Side-chain choices in a minibinder against a pentapeptide repeat protein

The target is a pentapeptide repeat-containing protein from Cyanophyceae, or possibly one domain of it. The site lies at its N-terminal end, where a short strand and a short helix lead into leucine-rich loops.

Target sequence: MRFLFESDIISKLNLSLRGADLRNVDLRGAHLCGINLSGTNLGNANLNGADLSNADLRVVTLRGANLMLTNLSNANLSSANLGSANLMLTNLSNANLSKTHLRDADLSSAENWTEDQLSEARFCKTKLPEGCKLNPSRNCDEWQLDTLIE

Starting minibinder, 91 residues: MSEEETDKFVEDFEEKTSKEIKDFGADLKKIKEALKRILKEFGVKGVSFKVAHVERNGDEKFPAVLLTVGDFLFLILIDQEEGSFLIVRLR

Computed backbone of the complex, before any changes:
């Protein structure tokens, strides 16, 4: 039988989409728990409501992506580019945001964040969640690296 | 389309696709063109796709199709060495 179901099989098969061009893809509500998308181009993708818990998203491009209501718990977003992404109502529990680029990103109403977690990311004109005391523009002079990555 | 009708379409689509591309290897351009023609033959509305390479266990690359059918989303893995395809429902 070739027809299988449900997202837990993705992690069991150890699948990687590294280097894939998935710009503008519709992944709304997709079950992607544990997927390896590191190095993937997801610019302007629609991930609204997707489950990306435990995903490997290192060095992913998510510029302009819609991540509203996305589950990013335990995801590794280190060095990812989330410029202009919509992260409203996203579950950030234990997500790794080290060196993550958040220029113009919207994290208002993001859930389960900590200031220590967010402080590892890079901000320029970023909408930070209520109660966060970090400077939303603290890294604007560092944005030259983001240009070279794109 | 109902979920049952969508599943039947996806199974028939995969079966026809496997016959058409069996000698294409991982040539995504040839695979993409065949998929366009096959989808036109089925005539189902609200269908779109992207093709990409997928790595398994960090070393073997093979083609995959991300297929949208209405509100449903599938990942179709094309393992031409085993002569088999795997369909994963993502939504």

The binder meets this site mainly through its four strands. Each variant is built on the working design, the best one so far, and compared with it; all substitutions are in the binder. The structures and outcomes described here are computed predictions that no measurement has verified.

Hypothetically, would V54A make the starting design better or worse at binding the target?

Result: Better, by prediction. In the binder's first strand, V54 rests against target L15 and L17, whereas alanine only grazes L15, S16 and L17. Reduced contact does not itself explain a gain, though a smaller side chain may let the strand settle more comfortably beside the target loop. V54A enters the working design.

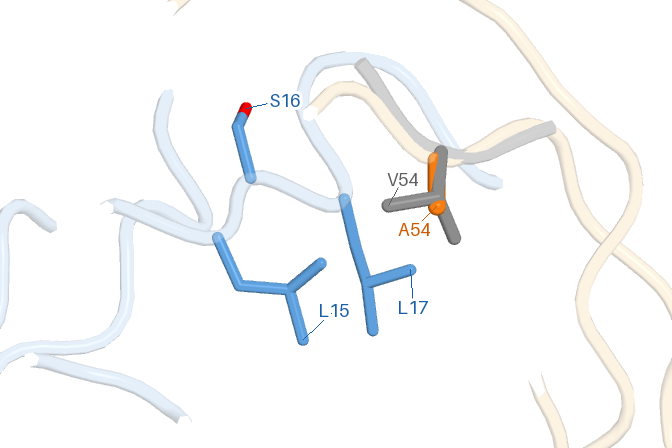
V54A beside target L15, S16 and L17, with the old side chain gray, the new one orange and target residues blue. Each close-up shows one of several predicted models, with close polar atoms joined by dashes; a bond that most other predictions lack is treated as absent in the text.

Does V88W/R89W make the binder stick better to the target?

Result: No, predicted binding is worse. In the fourth strand, W88 keeps valine's contact with target I9 and also reaches L13, while W89, like the arginine before it, only brushes the target strand. Binder D7 loses its contact with target F3. The bulky rings may shift the fit, but neither can be blamed separately. The working design is unchanged.

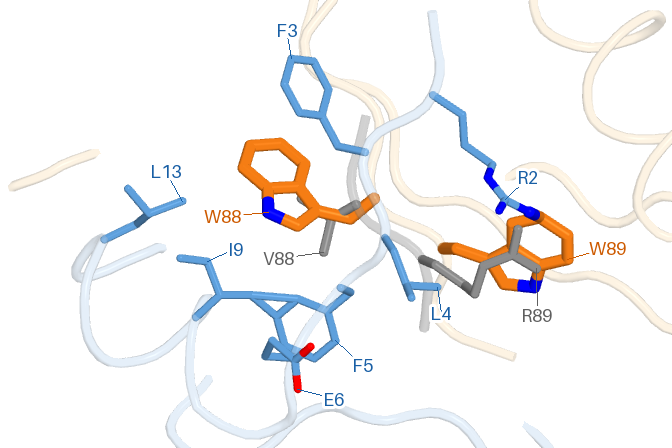
V88W/R89W with target F3, L4, F5, I9 and L13.

Would H53L/V88R be a gain or a loss for binding?

Result: A predicted loss. Binder position 53, in the first strand, skims target S16 and L17 with either side chain. R88 gives up valine's contact with target I9, lies against S7 and I10, and hydrogen bonds to the backbone of H31. A charge among these nonpolar side chains may cost more than that bond returns, although its effect is not isolated. Neither substitution is kept.

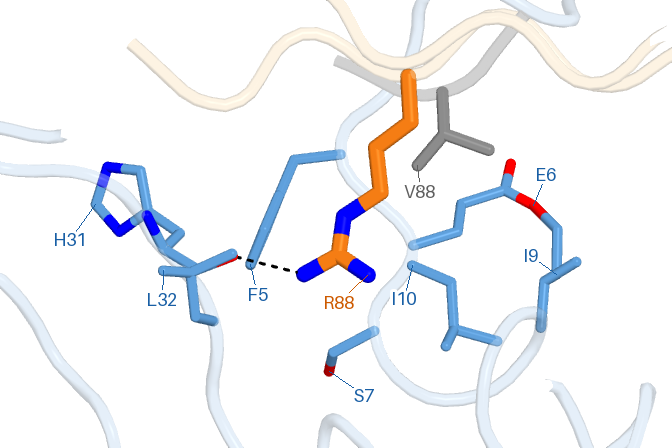
V88R among target S7, I9, I10 and H31.

Would R56A/R91E leave this binder better or worse at binding?

Result: Far worse, in the prediction. Beforehand, binder R56 leans on target L13, and binder R91 forms a salt bridge with target D26, hydrogen bonds to the backbone of R28 and touches G29. The variant cannot be placed reliably, so its contacts are unknown. Glutamate would plausibly repel target D26, and alanine may leave L13 uncovered. The pair is set aside.

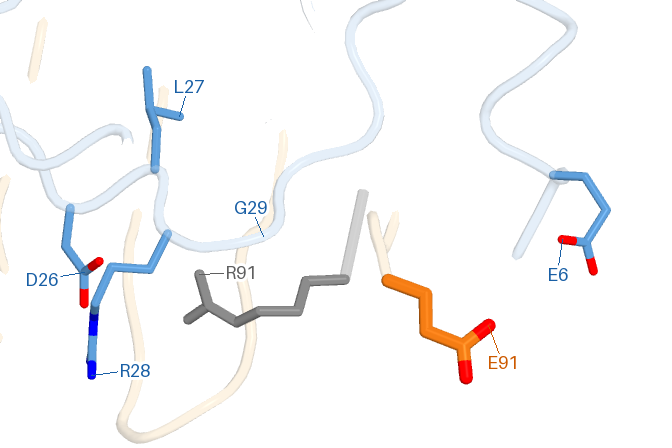
R91E laid onto the earlier design's pose, near target D26, R28 and G29.

Does D7Y/I87A improve the binder's hold on the target?

Result: No, predicted binding stays roughly where it was. Binder position 7, in the first helix, and position 87, in the fourth strand, both contact target F3 before and after. A87 retains the backbone hydrogen bond to target L4, which binder L86 now also touches. Preserved strand pairing may be why the smaller side chain is tolerated. The working design stays as it is.

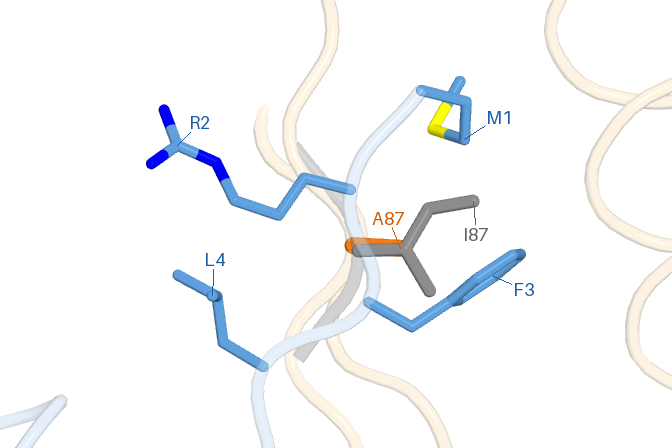
I87A alongside target M1, R2, F3 and L4.

Is E55I/I87G a gain or a loss for binding?

Result: A loss, as modelled. In the first strand, I55 keeps the backbone hydrogen bond to target S16. G87 loses both isoleucine's packing against target F3 and its backbone bond to L4. Elsewhere, binder L66 gains target V25 and binder R56 loses target L13. Since alanine preserves the pairing, glycine's flexibility is a plausible cause, though E55I may contribute. Neither is carried forward.

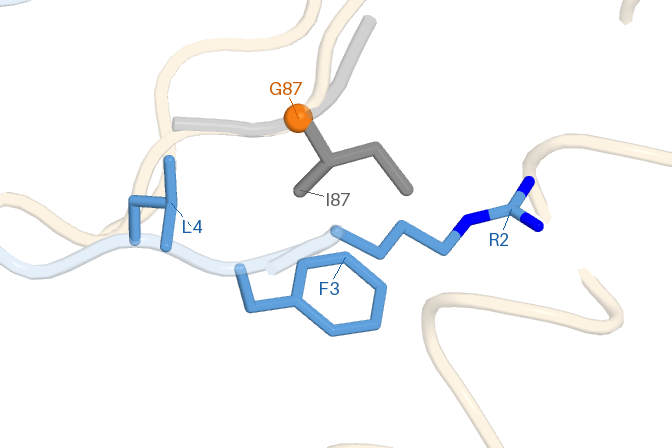
I87G next to target R2, F3 and L4.

Hypothetically, would E15K/H53M leave this binder worse at binding the target, or better?

Result: Neither better nor worse, by prediction. Binder position 15, in the first helix, makes no lasting target contact with either charge. M53 stays at the fringe of target S16 and L17, as histidine does. The interface is little altered, and the pair is not adopted.

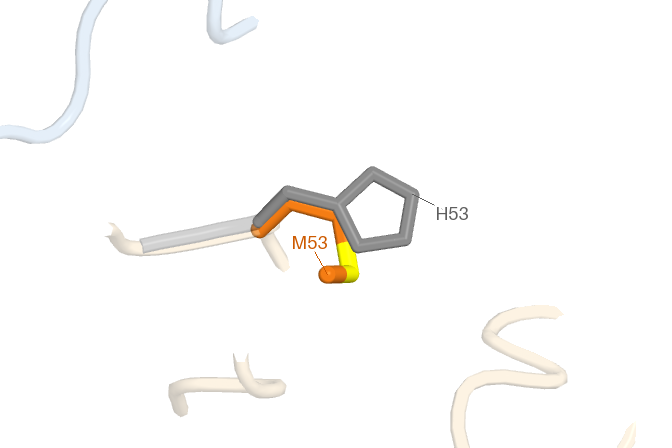
H53M, with no target residue close enough to be drawn.

Does K50Q/L86Y help the binder stick to the target?

Result: No, computed binding is about the same. In the first strand, Q50 preserves lysine's hydrogen bond to the backbone of target R23, while its packing moves from L22 to V25. In the fourth, Y86 lies against target F5 and L13, where leucine only grazes L13. Binder I87 trades its backbone bond to target L4 for packing, and binder D7 loses target F3. These gains and losses may cancel, and the working design stands.

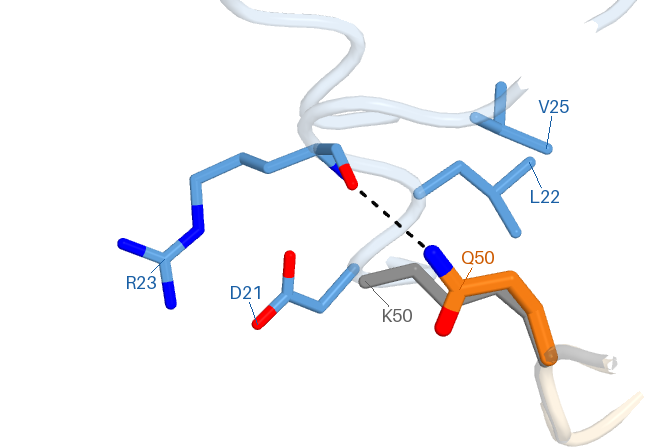
K50Q near target L22, R23 and V25.

Would E15K alone be a gain or a loss?

Result: Neither one, as predicted binding hardly moves. Neither glutamate nor lysine holds a contact with the target from this helix position. This also suggests that H53M is neutral in the earlier pair, with no opposing effects hidden there. E15K is not kept.

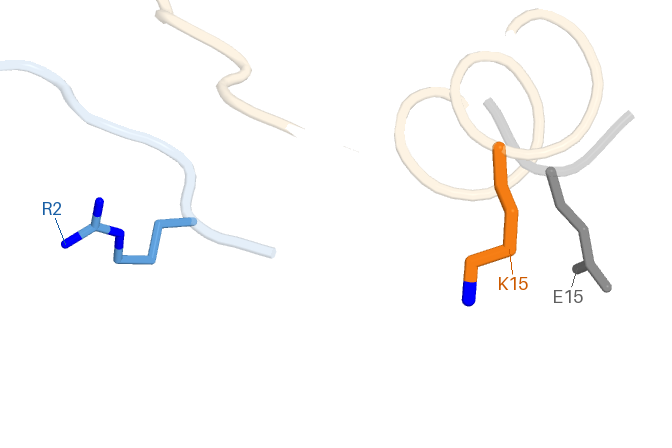
E15K with target R2.

Would L75V/R89K make the binder better or worse at binding?

Result: Worse, according to the prediction. In the third strand, L75 lightly touches target L15, and the shorter valine falls out of contact. K89 engages more than arginine does, with a backbone bond to target L4 and packing against F5. Binder F85 gains a hydrogen bond to target R2, but binder N57 loses its backbone bond to target N14. Loosening along that loop may outweigh the gains along the strand. Both substitutions are dropped.

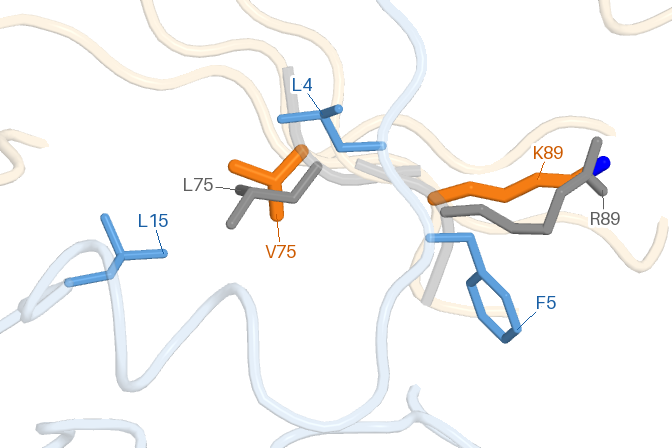
L75V/R89K with target L4, F5 and L15.

Does R56V/V88I make the binder stick better?

Result: Yes, it improves predicted binding. V56 covers target L13 as arginine does, but without the charge or the long flexible chain. I88 lightly touches target I9, L13 and L15, replacing valine's firmer contact with I9, and binder L75 now settles against target L15. Both new residues are beta-branched, which suits strands and may suit this nonpolar patch, but their contributions cannot be separated. Both join the working design.

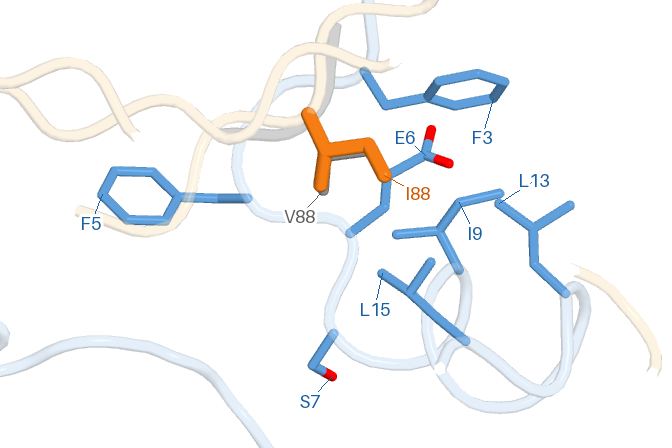
V88I among target I9, L13 and L15.

Would E14S/R89I be a gain or a loss for binding?

Result: A predicted gain. Binder position 14, in the first helix, has no persistent target contact in either the working design or the variant. I89 keeps arginine's packing against target F5 and adds backbone hydrogen bonds to F5 and S7. Binder D7 and I87 gain contact with target L4, and binder L86 with target F5, while binder L75 loses target L15. Extended strand pairing is a likely explanation, though E14S may play a part. Both are carried forward.

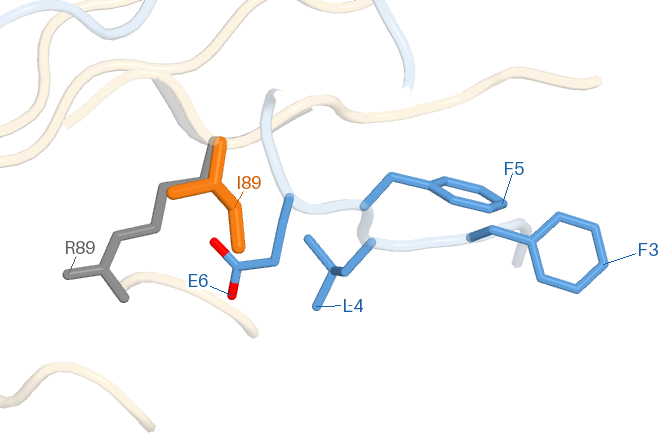
R89I alongside target F3, L4, F5 and E6.

Hypothetically, would F85Y/I89R strengthen or weaken binding?

Result: Neither, as modelled. In the fourth strand, F85 rests on target M1 and R2, whereas tyrosine only skims R2. R89 still contacts target F5 but lacks isoleucine's backbone bonds. Binder I87 loses its backbone bond to target F3 and gains one to R2, so the strands may compensate by pairing differently. This cautions against treating I89 as essential. The working design retains F85 and I89.

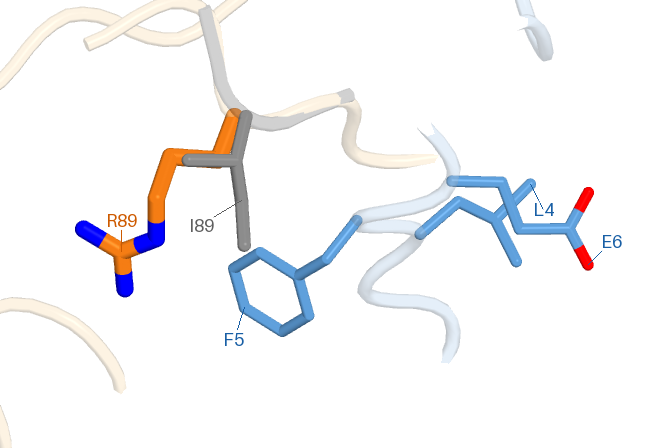
I89R beside target L4, F5 and E6.

Does I88L/R91H give the binder a better grip?

Result: No, it makes predicted binding far worse. L88 keeps contact with target I9 but exchanges S7 for L4. H91 touches target G29, without arginine's salt bridge to D26 or its hydrogen bond to the R28 backbone. Packing along the target strand rearranges, and binder L75 loses target L17. Histidine, shorter and mostly uncharged, probably cannot replace the arginine, although leucine may share the blame. Neither is kept.

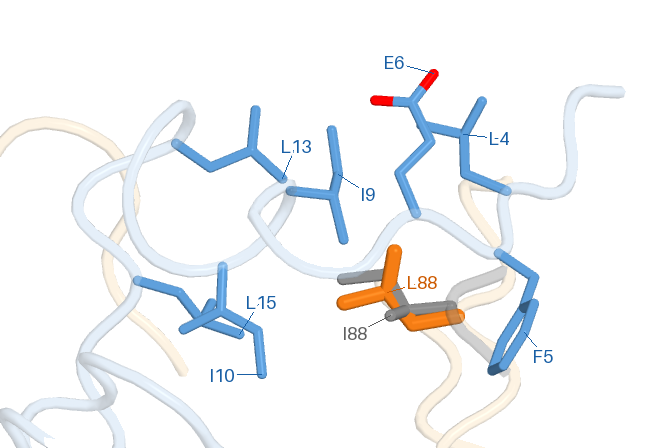
I88L with target L4, F5, I9 and L13.

Is L86N a gain or a loss for binding?

Result: Neither one, by prediction. Binder L86 lies against target F5, while asparagine lies against L4. Binder D7, E11 and F74 pick up contacts with target F3, as binder I87 loses its backbone bond to it. Binder D7 also loses target L4, and binder L75 loses target L17. The target's N-terminus seems able to rearrange around a polar residue here. The working design keeps L86.

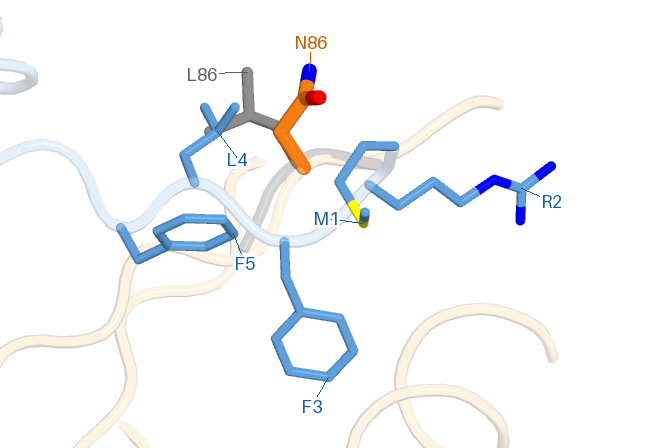
L86N near target F3, L4 and F5.

Would K32R/H53I make this binder better or worse at binding?

Result: Neither better nor worse in the computed comparison. Binder position 32, in the second helix, keeps its positive charge and has no sustained target contact. I53, like histidine, only brushes target S16 and L17, so neither change appears to offer the interface much. The pair is not adopted.

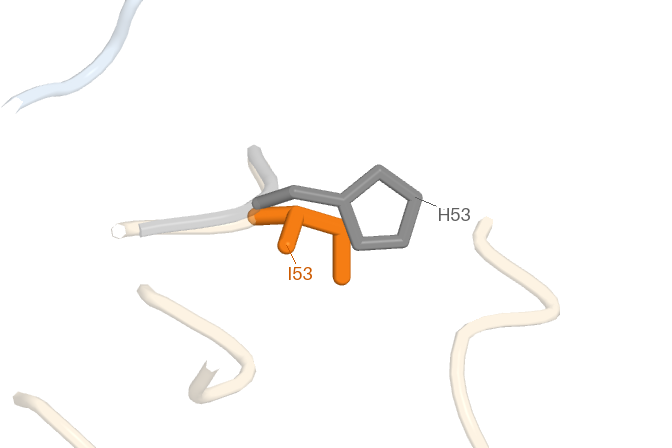
H53I, with no target residue near enough to be shown.

The best design overall carries E14S/V54A/R56V/V88I/R89I. It is predicted to bind far better than the start, and its interface is modelled with confidence.

Final sequence: MSEEETDKFVEDFSEKTSKEIKDFGADLKKIKEALKRILKEFGVKGVSFKVAHAEVNGDEKFPAVLLTVGDFLFLILIDQEEGSFLIIILR

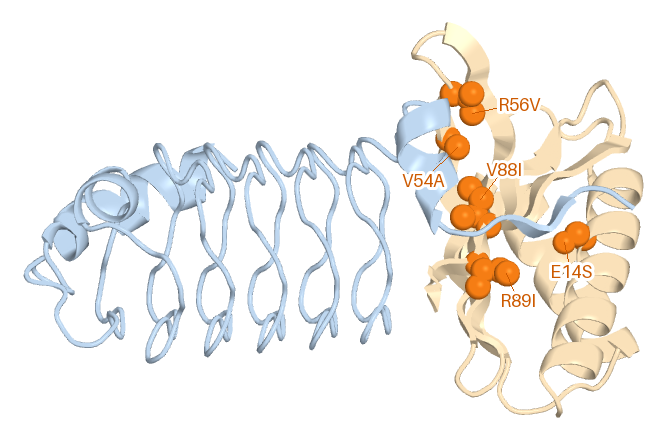
The whole final complex, with the target pale blue, the binder pale orange and side chains that differ from the start as orange spheres.

What does this target want from a binder? The predictions favor a largely nonpolar fourth strand that pairs with the target's backbone: binder I87 with target F3 and F5, binder I89 with target F5 and S7, and binder L90 with target H31. Isoleucine suits binder positions 87 to 89, though alanine at 87 and arginine at 89 are tolerated in the combinations tried. At the strand's end, the predictions favor binder R91, which reaches target D26 and the backbone of R28 despite the latter's like charge.

Along the first strand, the predictions favor a small alanine at binder position 54 and, together with I88, a compact valine at 56 against target L13. Binder E55 and N57 supply backbone hydrogen bonds, and lysine or glutamine at 50 donates a hydrogen bond to the backbone of target R23. Binder L66, L73, L75 and L77 cover the nonpolar surface formed by target L15, L17, V25 and L27. Binder positions 15, 32, 53 and 86 appear more permissive.

The predictions disfavor replacing binder R91 above all, since both variants that do so fare far worse. They also argue against glycine at 87, tryptophan, arginine or possibly leucine at 88, and a shorter side chain at 75. Each of these warnings is inferred from paired substitutions, so the partner may bear part of the cost.